# Mutating an antibody against a bacterial BRCT domain-containing protein

The target, a bacterial BRCT domain-containing protein or one domain of it: MSKVKKSDLQEYVEDQGGSLVKLTNGNYNIRKGDKSINIGKPDSSNKWAEAQLRRAWGDATGIPKPDWL

The starting binder, an antibody Fv with heavy and light chains: VH: QVQLVQSGAEVKKPGASVKVSCKASGYTSSIYLFHWVRQAPGQGLEWMGRIYLISRDIKYAPRLQDRVTMTRDTSTSTVYMELSSLRSEDTAVYYCARPGYDDNLDMYIKDYWGQGTTVTVSS VL: DVVMTQSPLSLPVTLGQPASISCKSSQSLLDSGGNNRLNWFQQRPGQSPRRLIYKASNRASGVPDRFSGSGSGTDFTLKISRVEAEDVGVYYCMQSLELPRTFGQGTRLEIK

This is the structural model for those sequences.
């Protein structure tokens, strides 16, 4: 199963005007303005499964799901 | 070792087009974001746009969007920038660049820049 | 577009003395994650630009600790505690909050 590196995801999110924010419980949010989506925890190598990101990606922030998901 | 190698210098007449290539080598990730930045002689830096290698996710600087086209060839790990309807003010060094953020260290290690491509527009 | 204004544009400095460069943005660079999306680049003569500082105050790897960044919102400063001969070049601030990415005009640092 293909995985996405935190740096690649962060670069995309920042490019779209958002932020990738680590929460105290280890989950990450994609945040833009006062809106956010929770994408869960990465693995021990700071990667998410593509399927995990596809399931979590919603419209709340206005950041489109990247073409490579 | 990551390396960005650009195509050679170009001399063009006003009204022509130029296409600059930037070939990436040494990368281990399939998700590559590249920026194009130019610098006129004795002037500052101007962001032109950015492109992902793996997709058609492209953004152009609004000032250039009518004249710039960015494309890619994933089989050769190469991105292209084409600027049309050239004017003398387009004389510049054109750079491709990729930010070098490291996930495990949570910091920028080293941005990667091509060597630059000099484009001269003259009658 | 976010306008980035640097001062001074020319900065002659005696070797070993401190240097300070100001960068002001036309709007706040604070993102929703609490980071100021302000970068400093150095361009030595004949070379490609090199990132020195990101998120206003973080040094990129390999950047000497005599370089420091500070500031928040719209006002930012790059400081060099003791200028060395290798520091000659042009320094640019750049905002990475939104597209298009925009640079300051540059500050030319010279040894006098």
């Amino acid at each position: 199963m293909s995985k996405v590196k935190k740096s690649d995801l962060q670069e995309y999110v920042e490019d779209q005007g958002g932020s990738l924010v680590k929460l105290t419980n280890g989950n990450y949010n994609i945040r833009k303005g006062d809106k956010s989506i929770n994408i869960g925890k990465p693995d021990s190598s700071n990667k998410w499964a593509e399927a995990q990101l596809r399931r979590a990606w919603g419209d709340a922030t206005g950041i489109p799901k990247p073409d490579w998901l | 070792q990551v390396q960005l190698v650009q195509s050679g210098a170009e001399v063009k007449k006003p009204g022509a087009s130029v296409k600059v290539s930037c070939k990436a080598s040494g990368y281990t990730s399939s998700i590559y974001l590249f920026h194009w930045v130019r610098q006129a002689p004795g002037q500052g830096l101007e962001w032109m746009g950015r492109i992902y290698l793996i997709s058609r996710d492209i953004k152009y600087a609004p000032r250039l969007q009518d004249r710039v086209t960015m494309t890619r060839d994933t089989s050769t790990s190469t991105v292209y920038m084409e600027l049309s309807s050239l004017r003398s003010e387009d004389t510049a060094v054109y750079y491709c660049a990729r930010p070098g953020y490291d996930d495990n260290l949570d910091m920028y290690i080293k941005d990667y820049w091509g060597q630059g491509t000099t484009v001269t527009v003259s009658s | 577009d976010v306008v980035m204004t640097q001062s001074p544009l020319s900065l002659p400095v005696t070797l070993g003395q401190p240097a300070s460069i100001s960068c002001k943005s036309s709007q706040s660079l604070l993102d929703s994650g609490g980071n100021n999306r302000l970068n400093w680049f150095q361009q030595r003569p004949g070379q490609s630009p090199r990132r020195l500082i990101y998120k206003a105050s973080n040094r990129a790897s390999g950047v000497p600790d005599r370089f420091s960044g500070s500031g928040s919102g719209t006002d930012f400063t790059l400081k060099i505690s003791r200028v060395e001969a290798e520091d000659v070049g042009v320094y640019y601030c750049m905002q990475s909050l939104e597209l298009p990415r925009t640079f300051g005009q540059g500050t030319r640092l010279e040894i006098k």

The site centers on a target helix, with Lys5 and Lys6 at one end and acidic Asp8, Glu11, Glu14 and Asp15 along it. The heavy chain also reaches target loop residues Asp67 and Trp68, while the light chain meets target strand residues Ser19 and Arg31.

Nothing here is measured: structures and binding effects alike are computational predictions. Numbering is sequential along each chain. Every design is built on and compared with the best so far, the working design.

## 1. Heavy L33Y/D57E

If I introduce heavy L33Y/D57E, does binding go down?

Result: Yes, predicted binding drops. Heavy Leu33 in CDR-H1 rests against target Glu11, while heavy Asp57 in CDR-H2 grazes target Tyr12 and Asp67. The mutant cannot be placed reliably, so its contacts are unknown. Tyrosine may crowd the helix, but either mutation could be responsible.

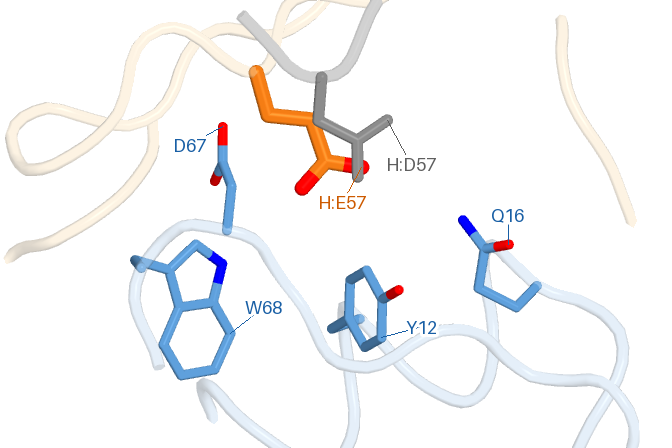
Heavy D57E, with the old side chain gray, the new one orange, and target Tyr12, Gln16, Asp67 and Trp68 blue. In every panel, a dashed line is a polar contact in that particular model; a bond that most other predictions lack is treated as absent in the text.

## 2. Heavy S29F/R98K

After heavy S29F/R98K, does the antibody bind more or less avidly?

Result: Apparently neither; computed binding looks unchanged. Heavy Ser29 skims target Lys5 and Asp8, and phenylalanine finds no lasting partner. In CDR-H3, the salt bridge from heavy Arg98 to target Asp8 gives way to a lysine that brushes target Glu11. Light Ser32 gains contact with target Lys32, perhaps compensating. Neither mutation is kept.

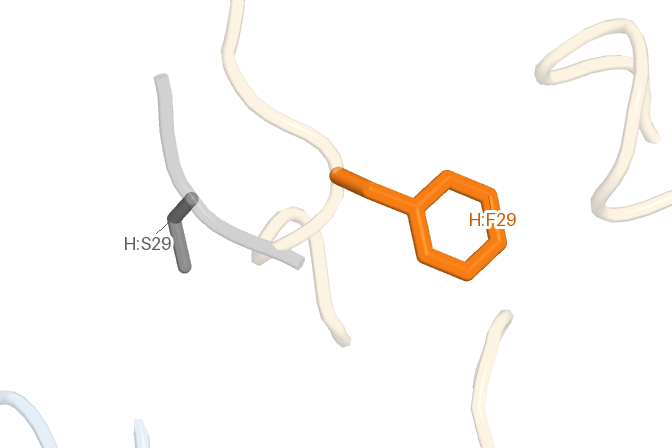
Heavy S29F, with the old binder laid onto the new pose and no target residue near enough to draw.

## 3. Heavy D103L/light S32Y

Does heavy D103L/light S32Y make the association less stable?

Result: No, modelled stability is about the same. Leucine at heavy 103 in CDR-H3 still lies against target Lys5, Lys6 and Ser7, but loses aspartate's hydrogen bonds to that serine. In CDR-L1, light Ser32 bonds to the backbone of target Arg31; tyrosine instead makes a backbone hydrogen bond with target Ser19 and touches target Lys32 and Gly33. These gains may offset the losses and a new approach of like charges, heavy Asp57 and target Asp15. The working design stays.

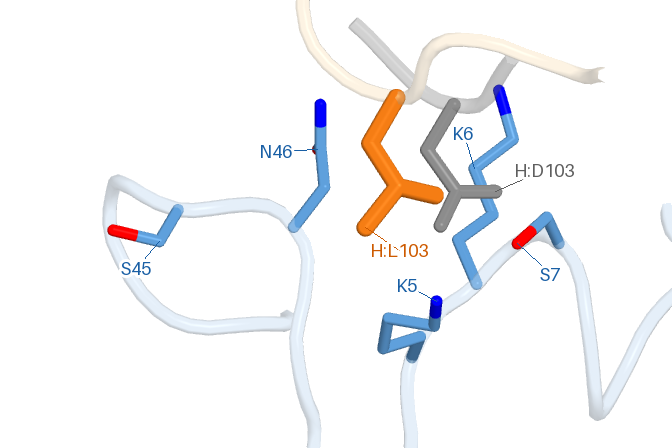
Heavy D103L beside target Lys5, Lys6 and Ser7.

## 4. Heavy R98Y/light S32I

What is your best estimate: does heavy R98Y/light S32I strengthen, weaken or preserve binding?

Result: It weakens binding, by this prediction. No dependable complex emerges, so we reason from the old contacts. Tyrosine lacks the charge that pairs heavy Arg98 with target Asp8, and isoleucine lacks the hydroxyl that light Ser32 offers the backbone of target Arg31. Either loss could matter.

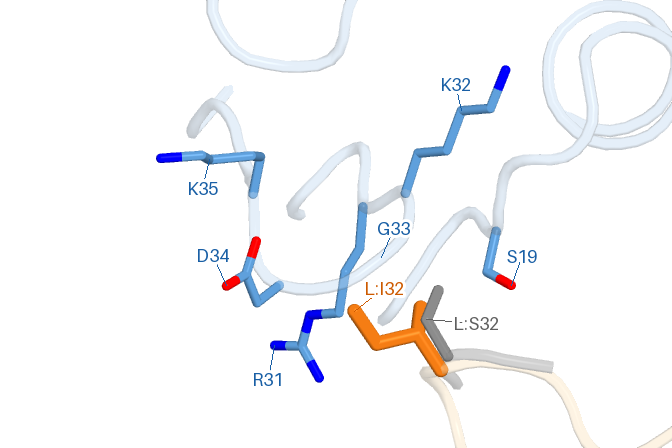
Light S32I laid onto the earlier pose, near target Ser19, Arg31, Lys32 and Gly33.

## 5. Heavy R56H/light R37Y

So if I introduce heavy R56H/light R37Y, does binding go down?

Result: Yes, it is predicted to drop. Heavy Arg56 only just reaches target Asp67, whereas light Arg37 in CDR-L1 lies along target Glu14 and hydrogen-bonds to the backbone of target Gly18. The mutant's placement is uncertain, but a rigid ring may be unable to copy the reach of light Arg37.

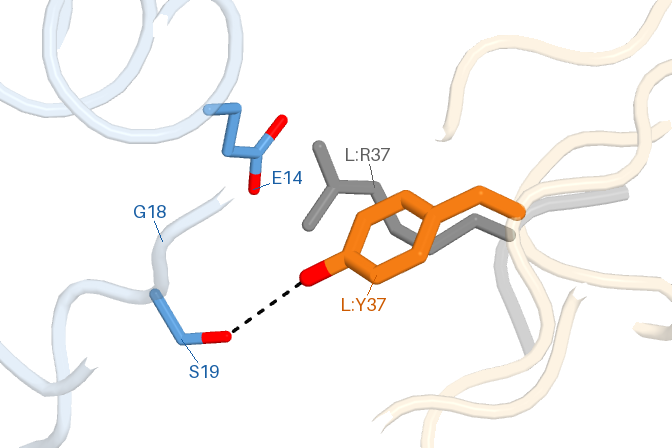
Light R37Y with target Glu14, Gly18 and Ser19.

## 6. Heavy R50Y/D103L

After heavy R50Y/D103L, is the target held more or less avidly?

Result: Much less avidly, the prediction suggests. Heavy Arg50 in CDR-H2 forms a salt bridge with target Asp15, which neutral tyrosine cannot replace. There is no trustworthy structure for the mutant. Since heavy D103L is tolerated in design 3, suspicion falls on the lost arginine, though it is not tested alone.

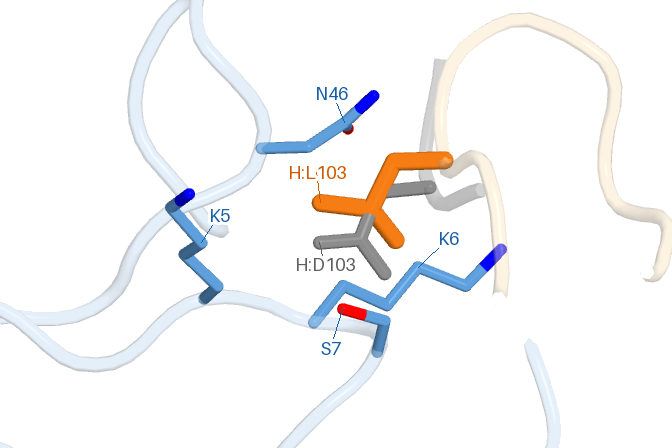
Heavy D103L with target Lys5, Lys6, Ser7 and Asn46.

## 7. Heavy Y52K/D57W

Does heavy Y52K/D57W make the complex less stable?

Result: Yes, it is modelled as far less stable. Heavy Tyr52 hydrogen-bonds to the backbone of target Tyr12, a residue that heavy Asp57 also grazes. Swapping a ring for flexible lysine while adding bulky tryptophan nearby may spoil the fit of CDR-H2, although the new arrangement is unresolved.

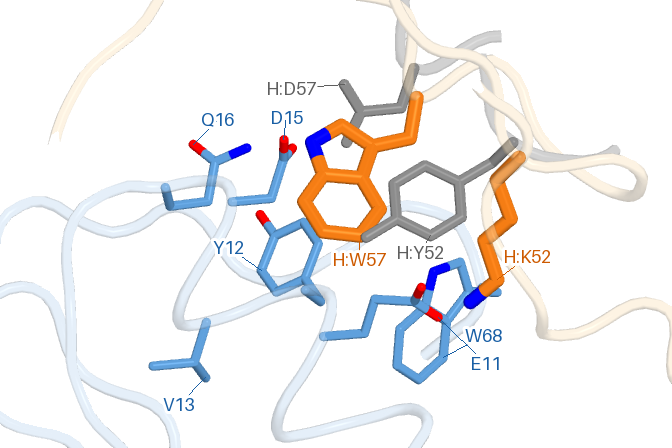
Heavy Y52K/D57W laid onto the earlier pose, near target Tyr12, Asp15, Gln16 and Trp68.

## 8. Heavy L33H/light R101D

Would you estimate that heavy L33H/light R101D strengthens, weakens or preserves binding?

Result: It weakens binding greatly, by this computed estimate. Histidine puts a polar ring where heavy Leu33 meets target Glu11. In CDR-L3, light Arg101 sits at the edge of target Asp15, so an aspartate there could be repelled. Without a reliable pose, both explanations remain inferences.

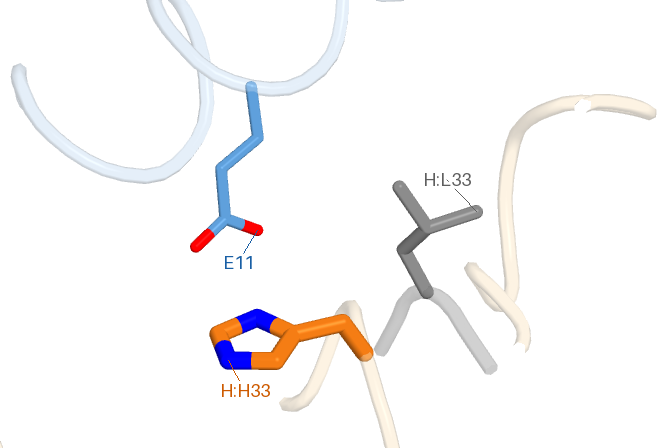
Heavy L33H beside target Glu11.

## 9. Light R37N/K55R

If I introduce light R37N/K55R, does binding fall?

Result: Yes, predicted binding falls sharply. Asparagine is probably too short to reproduce the contacts of light Arg37 with target Glu14 and Gly18. Light Lys55 in CDR-L2 brushes the same glutamate, and arginine keeps its charge but changes its shape. The mutant has no clear placement, and the two effects cannot be separated.

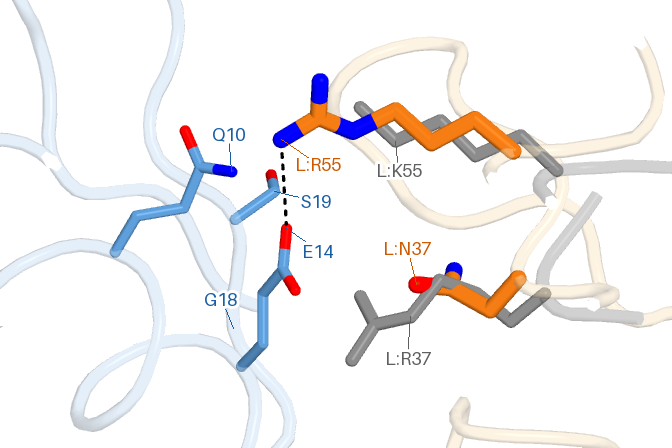
Light R37N/K55R with target Gln10, Glu14, Gly18 and Ser19.

## 10. Heavy S29Y/R50D

After heavy S29Y/R50D, does the antibody bind more or less avidly?

Result: Far less avidly, as computed. Heavy Ser29 is peripheral, and its position accepts a ring in design 2. The likelier cause is heavy R50D, which sets a negative charge where arginine pairs with target Asp15. That fits design 6, though again no credible complex is available.

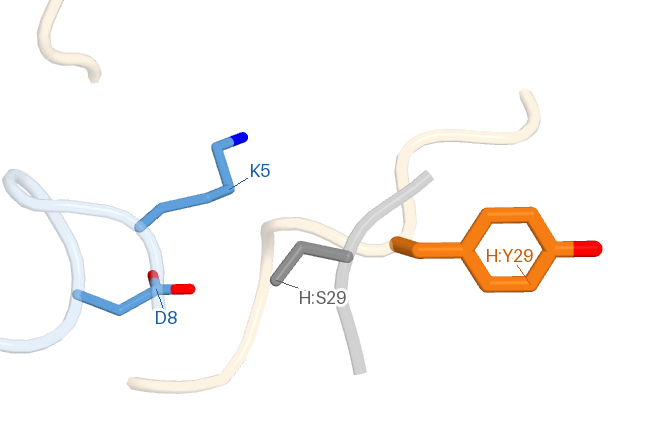
Heavy S29Y laid onto the earlier pose, near target Lys5 and Asp8.

## 11. Heavy L33T/I54W

Does heavy L33T/I54W destabilize the association?

Result: No, predicted stability is about the same. Compact threonine at heavy 33 keeps the contact with target Glu11 and adds a hydrogen bond to it. Tryptophan at heavy 54 leans on target Trp68, as isoleucine does. Heavy Tyr52 and Asp57 gain hydrogen bonds to target Asp15 and Gln16, respectively. Such bonds may only repay the cost of taking polar groups out of water. The starting antibody remains the working design.

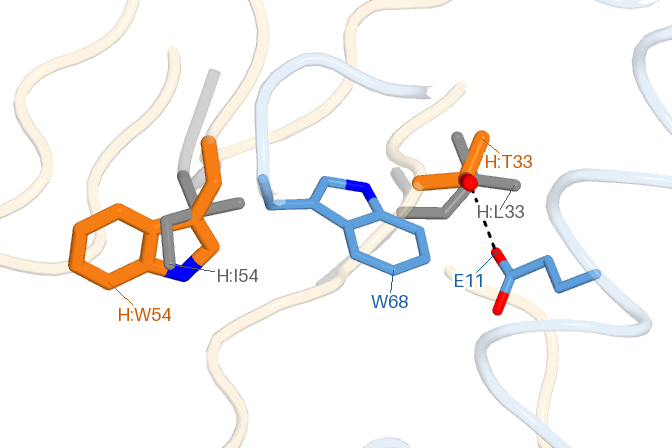
Heavy L33T/I54W with target Glu11 and Trp68.

## 12. Heavy D57E/light A60D

Your best estimate, please: does heavy D57E/light A60D strengthen, weaken or preserve binding?

Result: It strengthens binding greatly, by this prediction. Heavy Glu57, a carbon longer than aspartate, hydrogen-bonds to target Gln16. Heavy Leu33 gains a backbone hydrogen bond with target Glu11 and contact with target Asp15, to which heavy Tyr52 now bonds. Heavy Asp103 loses its contact with target Lys6.

The antibody may sit better along the helix, but light 60 in CDR-L2 has no persistent target contact before or after, and heavy D57E also appears in the weaker design 1. Neither mutation earns sole credit. Both enter the working design.

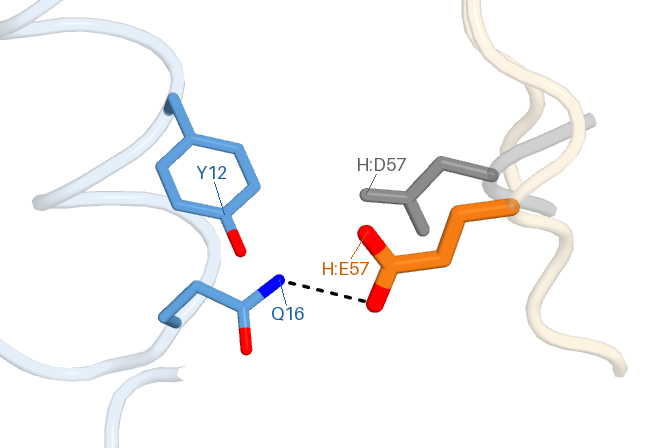
Heavy D57E with target Tyr12 and Gln16.

## 13. Heavy E57D/P99F

So if I now introduce heavy E57D/P99F, does binding go down?

Result: Yes, modelled binding drops. Back as aspartate, heavy 57 loses its hydrogen bond to target Gln16. Phenylalanine at heavy 99, like proline, hardly meets target Glu11, but heavy Tyr101 loses a hydrogen bond to target Lys6 and heavy Asp106 loses packing against it. Removing proline may reshape CDR-H3. Neither mutation is kept.

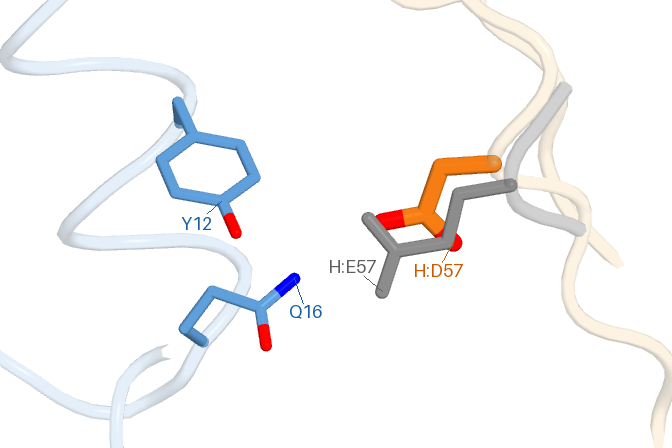
Heavy E57D with target Tyr12 and Gln16.

## 14. Heavy L33Y/light L97F

After heavy L33Y/light L97F, is binding more or less avid?

Result: Much less avid, in the prediction. Heavy Tyr33 still touches target Glu11 and Asp15 but lacks leucine's backbone hydrogen bond, and light 97 loses its faint contact with target Gly17. Hydrogen bonds also vanish from heavy Tyr52 to target Asp15 and from light Ser32 to the backbone of target Lys32. Together with design 1, this suggests that a ring at heavy 33 disturbs the surrounding fit.

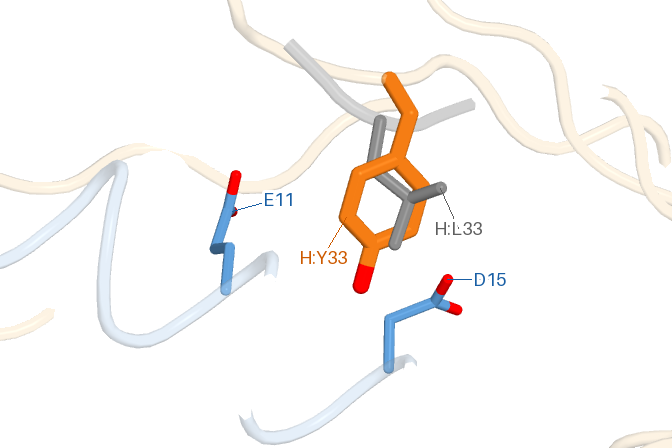
Heavy L33Y with target Glu11 and Asp15.

## 15. Heavy Y32F/R98Q

Does heavy Y32F/R98Q make the association less stable?

Result: Yes, computed stability falls steeply. In the working design, heavy Arg98 forms a salt bridge with target Glu11; neutral glutamine holds no lasting contact. Heavy 32 loses its glancing contacts with target Lys5 and Glu11, and heavy Leu33 loses its backbone bond to that glutamate. Charge at heavy 98 plausibly matters, since the earlier lysine design holds steady while the tyrosine design declines.

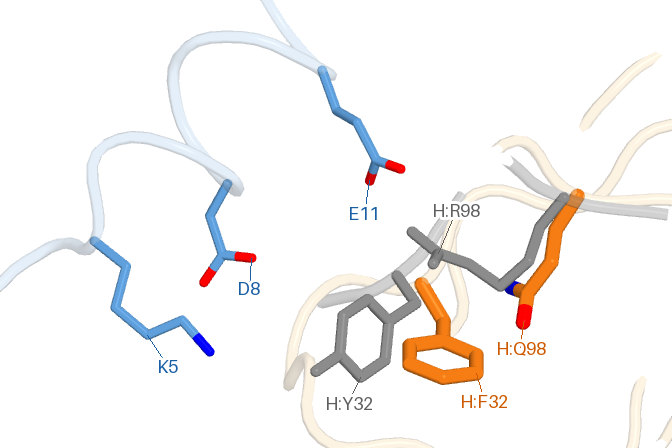
Heavy Y32F/R98Q with target Lys5, Asp8 and Glu11.

## 16. Heavy E57D/M107R

Would you estimate that heavy E57D/M107R strengthens, weakens or preserves binding?

Result: It strengthens binding, by this prediction. Here heavy Asp57 keeps the hydrogen bond to target Gln16, so glutamate's extra length is not required. Neither methionine nor arginine at heavy 107 in CDR-H3 steadily touches the target, and the contacts do not explain the gain. Both mutations are carried forward.

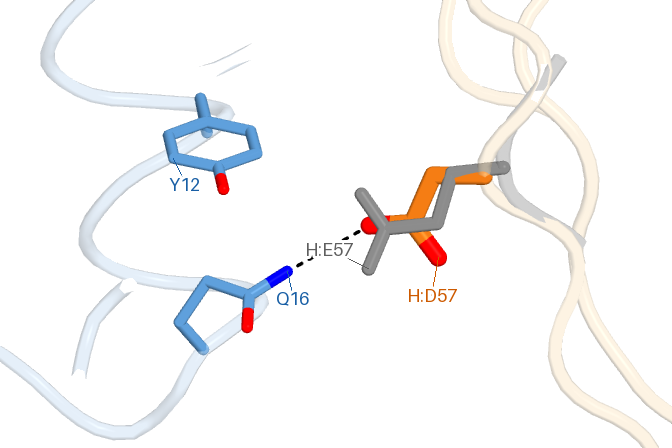
Heavy E57D beside target Tyr12 and Gln16.

## What the target wants

Design 16 is the overall best: VH: QVQLVQSGAEVKKPGASVKVSCKASGYTSSIYLFHWVRQAPGQGLEWMGRIYLISRDIKYAPRLQDRVTMTRDTSTSTVYMELSSLRSEDTAVYYCARPGYDDNLDRYIKDYWGQGTTVTVSS VL: DVVMTQSPLSLPVTLGQPASISCKSSQSLLDSGGNNRLNWFQQRPGQSPRRLIYKASNRDSGVPDRFSGSGSGTDFTLKISRVEAEDVGVYYCMQSLELPRTFGQGTRLEIK

It is predicted to bind far better than the start, with a confidently modelled interface. Yet it differs only by heavy M107R/light A60D. Neither residue holds a steady target contact, so their influence may be indirect, through loop shape or electrostatics.

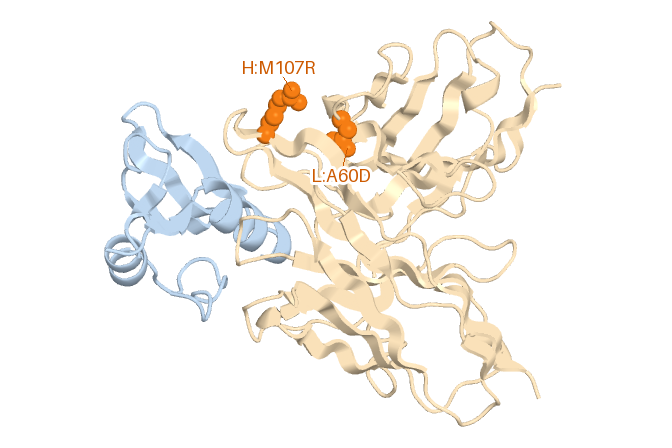
The whole final complex, target pale blue and binder pale orange, with heavy M107R/light A60D as orange spheres.

The predictions favor long, positive side chains facing the target's acidic helix: heavy Arg50 and light Arg101 at target Asp15, heavy Arg98 at target Glu11, and light Lys55 and Arg37 at target Glu14. At the basic end the charges reverse, with heavy Asp103 and Asp106 pairing with target Lys5 and Lys6, although heavy 103 can tolerate leucine.

Around these, they favor compact leucine or threonine at heavy 33 and hydrophobic heavy Ile31 against target Trp68. Heavy Tyr52, Tyr101 and Tyr108 supply packing and hydrogen bonds along the helix, heavy Ser55 and Arg56 bond to target Asp67, and either acidic residue at heavy 57 can reach target Gln16.

They disfavor rings at heavy 33, loss of positive charge at heavy 50 or 98 and light 37 or 101, and heavy Y52K/D57W. Because every mutation is tested with a partner, each preference for a single position remains an inference.